A helical minibinder against a START-like domain-containing protein from Flavobacteriales

The binder covered a surface of this Flavobacteriales START-like domain-containing protein where a helix lies beside a set of strands. Leucine and methionine from the helix and tryptophans from the strands gave part of that surface a nonpolar character, while the loop leading into the helix was rich in acidic residues. The binder, 89 residues long, met the site mainly with its third and fourth helices and the loop between them. All structures and outcomes described here were computed, and none was measured in an experiment.

Target sequence: MIVMVKFELEYPVKSSVKVLYDSLIDSSKLTEWFCDEITLYDNGKKMEFFWEGSGQLASIVGKKDKQFIRFQWDDDEDDTYFEMRIQIDEITNDVALLITDFAEEDEVEESKMLWDNQIRDLFITLGA

Starting binder sequence: MTKEELKRRWKELYERLSPEEQFVVRAMVKAAEEDGGLDKIDMDDPASVEALYMQFLRVSRGERGLSETIKEQREILKEAFKIVKAEQQ

Each variant was made from the best design so far, the incumbent, and compared with it. Substitutions always refer to the binder.

The first variant was R74N, in the fourth helix, where the arginine formed a salt bridge with the target's E107. It ranked worse and was set aside. The model could not place it on the target with confidence, so its contacts were unknown. Asparagine is short and neutral, and probably could not replace the attraction of a long, positive side chain to the acidic loop.

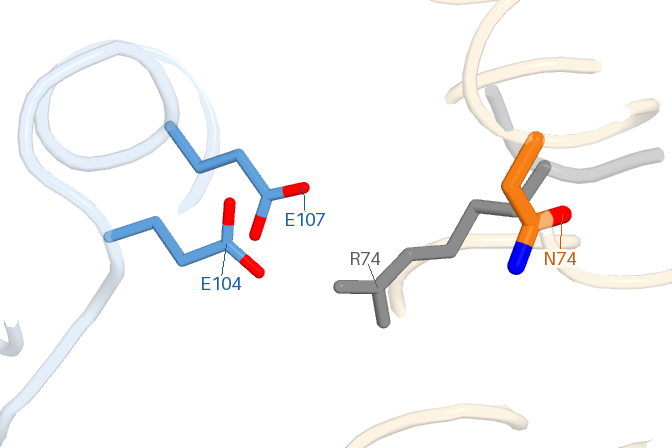
R74N near the target's E104 and E107, with the old side chain in gray, the new one in orange and target residues in blue. The close-ups each come from a single predicted structure, whose polar contacts are dashed; some don't hold up in repeat predictions, and the text doesn't count them.

R61A shortened a residue in the loop after the third helix. This arginine lay against the target's F34, W73, L114 and W115 and hydrogen-bonded to Q118. The variant scored far below the incumbent, with no reliable docked arrangement. Arginine can rest its carbon chain and flat guanidinium group against aromatic rings while donating hydrogen bonds, and a methyl group presumably did neither job.

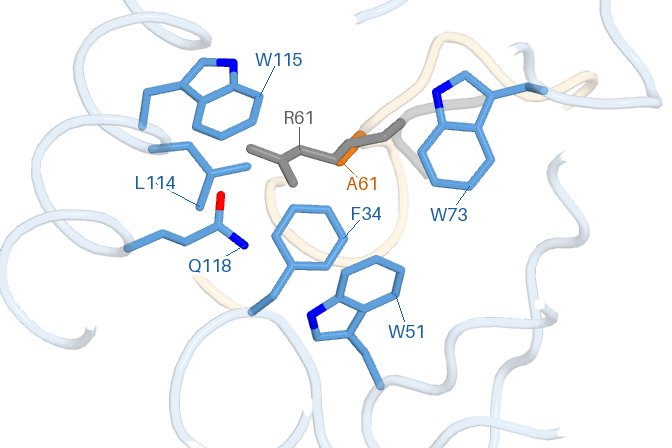
R61A beside the target's F34, W51, W73, L114, W115 and Q118.

In V59I/E63A, the valine in the third helix had rested against the target's W51 and E52, and the loop glutamate had only grazed Q56. The ranking was essentially unchanged, and the incumbent stayed. I59 kept the valine's partners and made a backbone hydrogen bond to Q56, while A63 brushed Q56 and D76. Elsewhere, the binder's R64 reached the target's M4, and the binder's M28 left E52. The site appeared to have room for an extra carbon at position 59 without rewarding it.

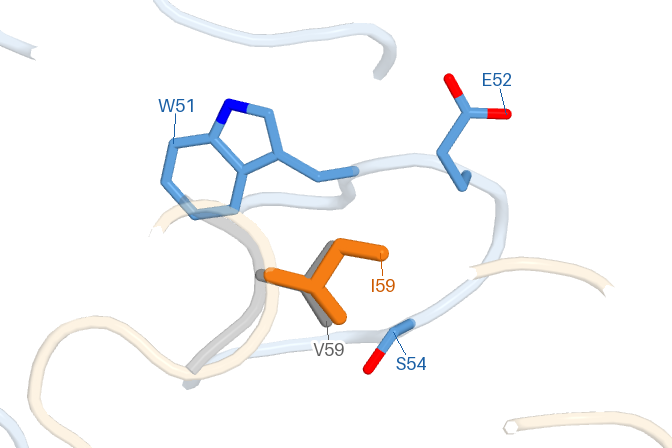
V59I next to the target's W51, E52 and S54.

L57G removed a side chain from the third helix that leaned on the target's E110. The result was a large predicted loss, and the variant's position on the target was uncertain. Glycine offers no side chain for packing and tends to destabilize helices, and either effect could have contributed.

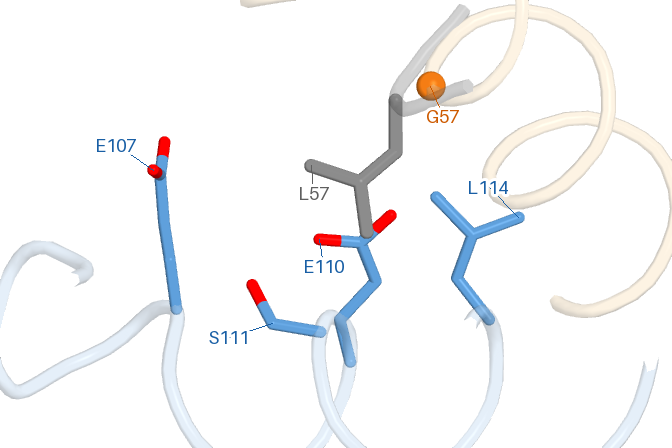
L57G facing the target's E107, E110, S111 and L114.

K3R/E63G paired a change in the first helix, where the lysine had no persistent target contact, with another at the glutamate that skimmed the target's Q56. This variant ranked better and became the incumbent. R3 still made no lasting contact, G63 lightly touched the target's D76, and the binder's M28 no longer rested on E52. These contacts did not explain the gain. Glycine may have eased the shape of the loop, but neither substitution was tested alone.

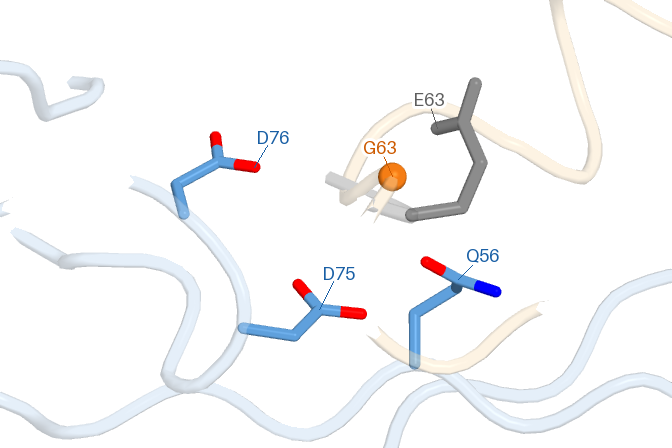
E63G near the target's Q56, D75 and D76.

L57R put a positive charge in place of the leucine, which in this incumbent lay against the target's E110 and L114. It ranked far lower, and no dependable complex emerged. Although acidic residues were close by, the position probably required a compact nonpolar shape more than a complementary charge.

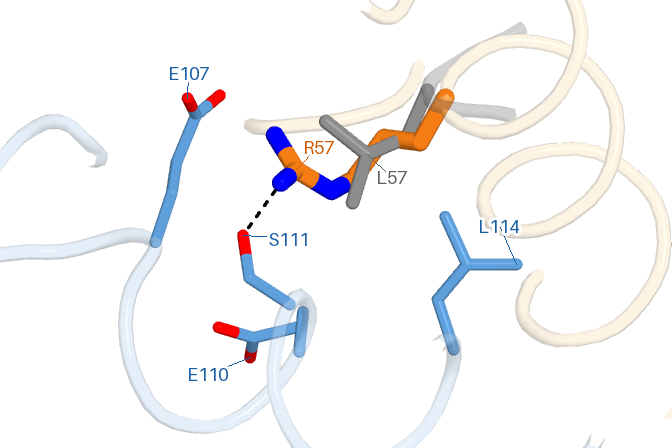
L57R facing the target's E107, E110, S111 and L114.

V59I/K78D altered both interface helices. The valine touched the target's W51 and bonded through its backbone to Q56, and the lysine formed salt bridges with E104, D106 and E107. The pair scored far below the incumbent and could not be docked with confidence. Because V59I had been tolerated in an earlier combination, suspicion fell on K78D, which would put a negative charge into an acidic cluster.

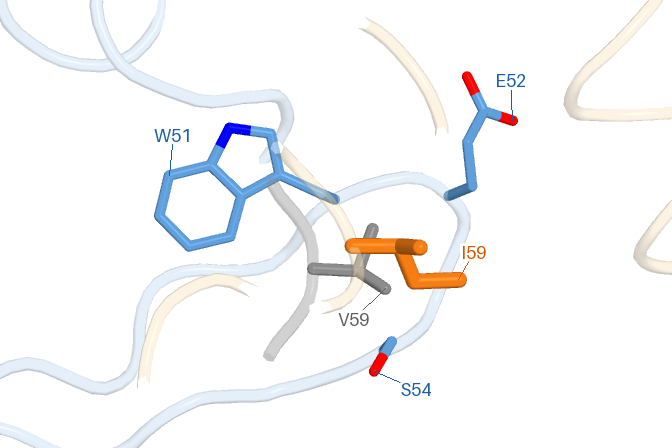
V59I, from the V59I/K78D variant, beside the target's W51, E52 and S54.

R61N/R74E replaced the loop arginine, then lying on the target's W51 and W73 and hydrogen-bonded to Q118, along with the arginine paired with E107. A large predicted loss followed, with the binder's placement unresolved. Asparagine likely offered too little surface to the tryptophans, and glutamate would be expected to repel E107. Both positions had already proved sensitive, and their shares of this loss could not be separated.

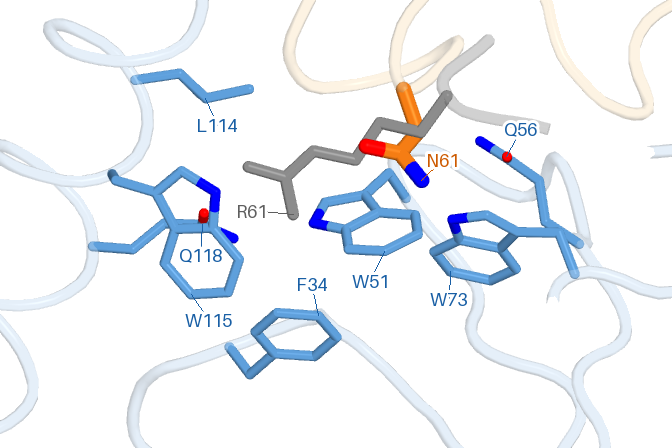
R61N with the target's F34, W51, Q56, W73, L114, W115 and Q118.

In R64K/K82E, the loop arginine had lain against the target's D75, and the lysine in the fourth helix had packed on D106 and formed a salt bridge with it. This variant ranked far worse and gave no trustworthy binding geometry. Reversing the charge opposite D106 was a plausible cause, although the milder R64K may also have contributed.

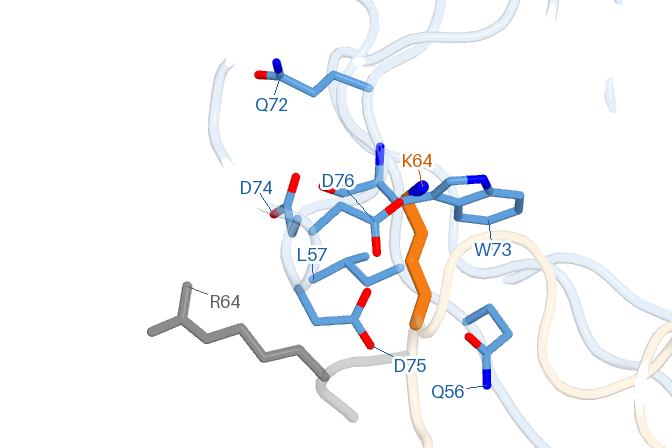
R64K, with the variant superimposed on the incumbent's pose, near the target's Q56, L57, Q72, W73, D74, D75 and D76.

S60A/R64K combined the same replacement of the arginine beside the target's D75 with a change at a loop serine that just reached Q56. It scored below the incumbent. A60 still brushed Q56, and K64 lay against D75 and D76. The binder's R74 gained a salt bridge to the target's E104, while its K85 lost one to E110. These small shifts offered no clear explanation, and the loss could not be assigned to either substitution.

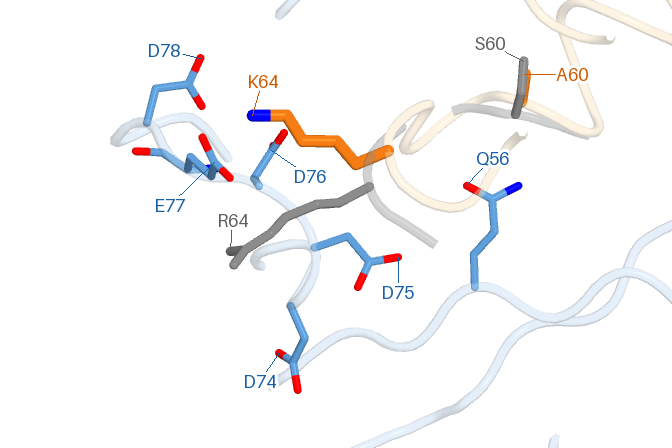
R64K and S60A near the target's Q56, D74, D75, D76, E77 and D78.

Y53G/L57F changed residues one turn apart in the third helix. The tyrosine hydrogen-bonded to the target's E107 and packed against E107 and E110, and the leucine contacted E110 and L114. The variant ranked far lower, and the model settled on no convincing complex. Glycine gave up the tyrosine's ring and hydroxyl, while phenylalanine may have fitted the leucine's space poorly. Either could have been responsible.

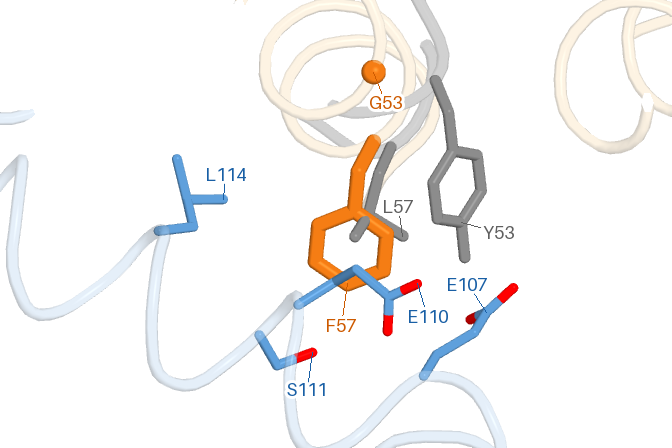
L57F and Y53G opposite the target's E107, E110, S111 and L114.

E50H lay a turn earlier in that helix, where the glutamate made only glancing contact with the target's M113. It brought a predicted gain and was carried forward. The histidine packed against the target's E110 and hydrogen-bonded to it. Meanwhile the binder's A31 lost contact with E52, and its F81 and K85 lost their interactions with E110. The likely benefit came from exchanging a negative charge near an acidic surface for a ring that could both pack and donate a hydrogen bond.

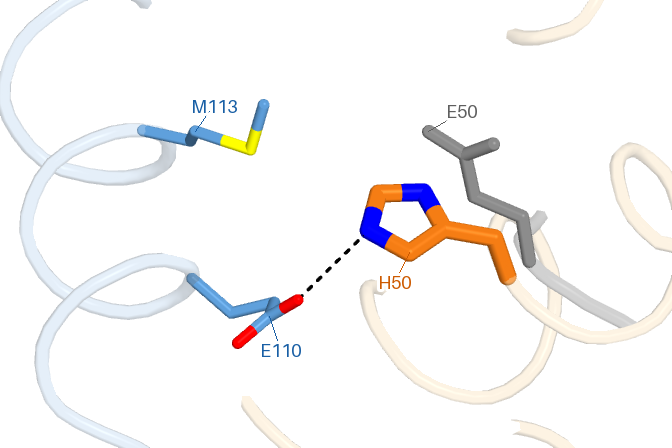
E50H beside the target's E110 and M113.

M54A trimmed a methionine in the third helix that spread across the target's E110, M113 and L114. The variant ranked worse. Alanine retained only a faint contact with L114, and a new salt bridge from the binder's K85 to the target's E109 did not make up the difference. Methionine's long, flexible side chain seemed to be needed to cover this nonpolar stretch of the target helix.

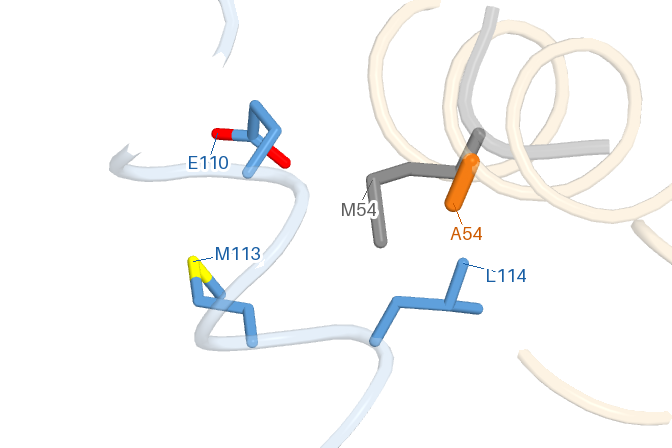
M54A against the target's E110, M113 and L114.

L57Y introduced a phenol ring at the leucine lying against the target's E110 and L114. It scored far below the incumbent. The tyrosine contacted E107, S111 and L114, but the binder's H50 moved from E110 to M113, and its R61 came away from W73. The larger ring apparently disturbed neighboring contacts. Taken with the glycine, arginine and phenylalanine variants, this suggested a space closely matched to leucine.

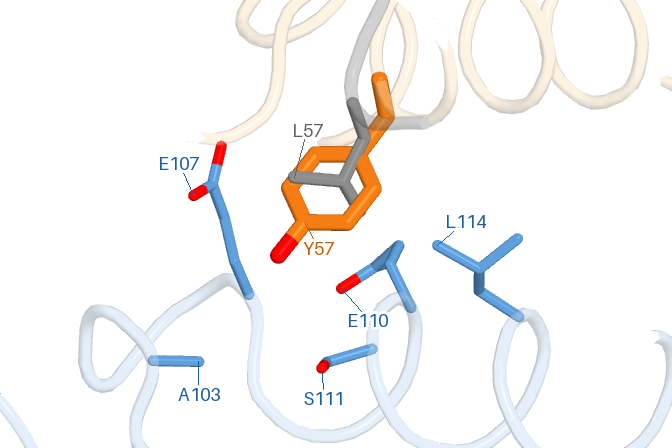
L57Y with the target's A103, E107, E110, S111 and L114.

R61A was then made in the current incumbent, where the arginine lay against the target's W51, W73 and W115 and hydrogen-bonded to Q118 and, through its backbone, to Q56. It ranked lower, though by less than in the starting design. Alanine only grazed Q56 and W73, and the binder's G62 lost its backbone hydrogen bond to Q56. The arginine thus appeared both to cover the aromatic patch and to hold its own loop against the target.

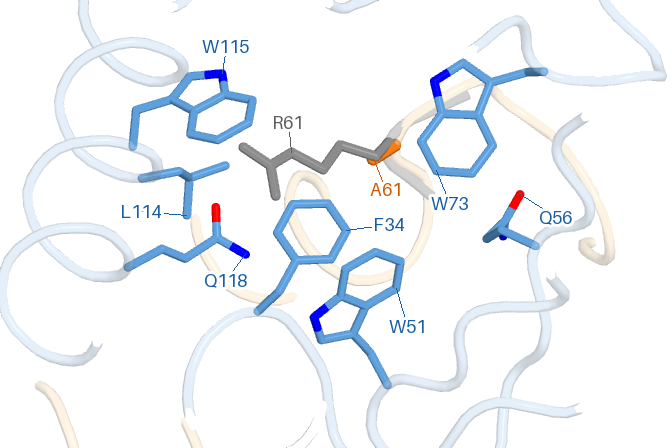
R61A near the target's F34, W51, Q56, W73, L114, W115 and Q118.

E75Y/K78R changed the face of the fourth helix opposite the acidic loop. The glutamate sat close to the like charges of the target's E104 and E107, and the lysine formed salt bridges with E104, D106 and E107. This variant ranked better and replaced the incumbent. Y75 packed against E104 and hydrogen-bonded to it, R78 kept the lysine's salt bridges, and the binder's R74 gained one to E104. H50 lost its contacts with the target's E110, however, and the binder's E79 came near the like charge of D106. Relief of repulsion at position 75 was a reasonable explanation, but the arginine may have helped too, and neither was isolated.

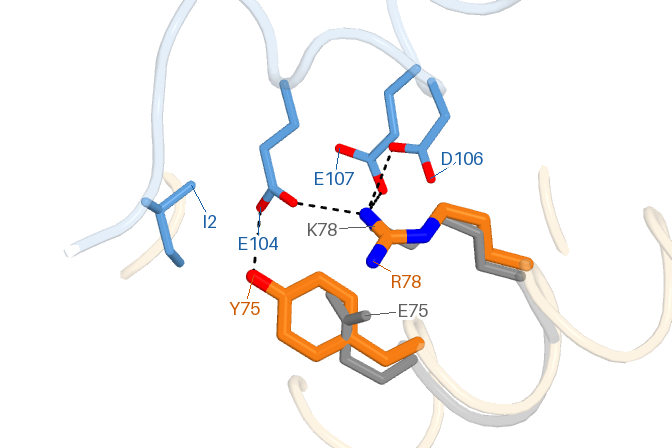
K78R and E75Y beside the target's I2, E104, D106 and E107.

The best design overall carried K3R/E50H/E63G/E75Y/K78R. It ranked far above the starting design, and its interface was predicted with confidence.

Final binder sequence: MTREELKRRWKELYERLSPEEQFVVRAMVKAAEEDGGLDKIDMDDPASVHALYMQFLRVSRGGRGLSETIKEQRYILREAFKIVKAEQQ

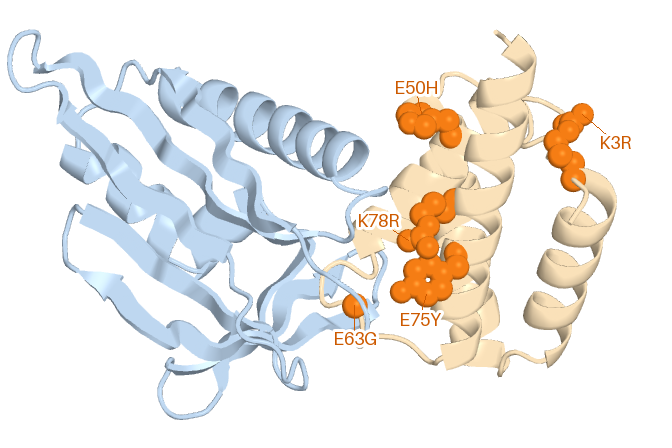
The whole final complex, with the target in pale blue, the binder in pale orange and side chains that differ from the start as orange spheres.

Against the target helix around E110, M113 and L114, the predictions favored leucine at binder position 57 and a long nonpolar side chain such as methionine at 54. They also preferred histidine to glutamate at 50, where it ended up against M113. The tyrosine at 53 stayed bonded to E107, although it was never tested alone. Toward the target's W51, W73 and Q118, they favored arginine at 61, with valine or isoleucine acceptable at 59. The binder's R58 also contacted W51, L114 and E52 but was not varied.

Opposite the target's E104, D106 and E107, the predictions favored positive side chains at binder positions 74, 78 and 82 and a neutral hydrogen-bond donor such as tyrosine at 75, though much of that evidence came from paired substitutions. They argued against placing acids opposite this loop, shortening the side chains at 54, 61 or 74, and giving position 57 a smaller, bulkier or charged residue in place of its leucine.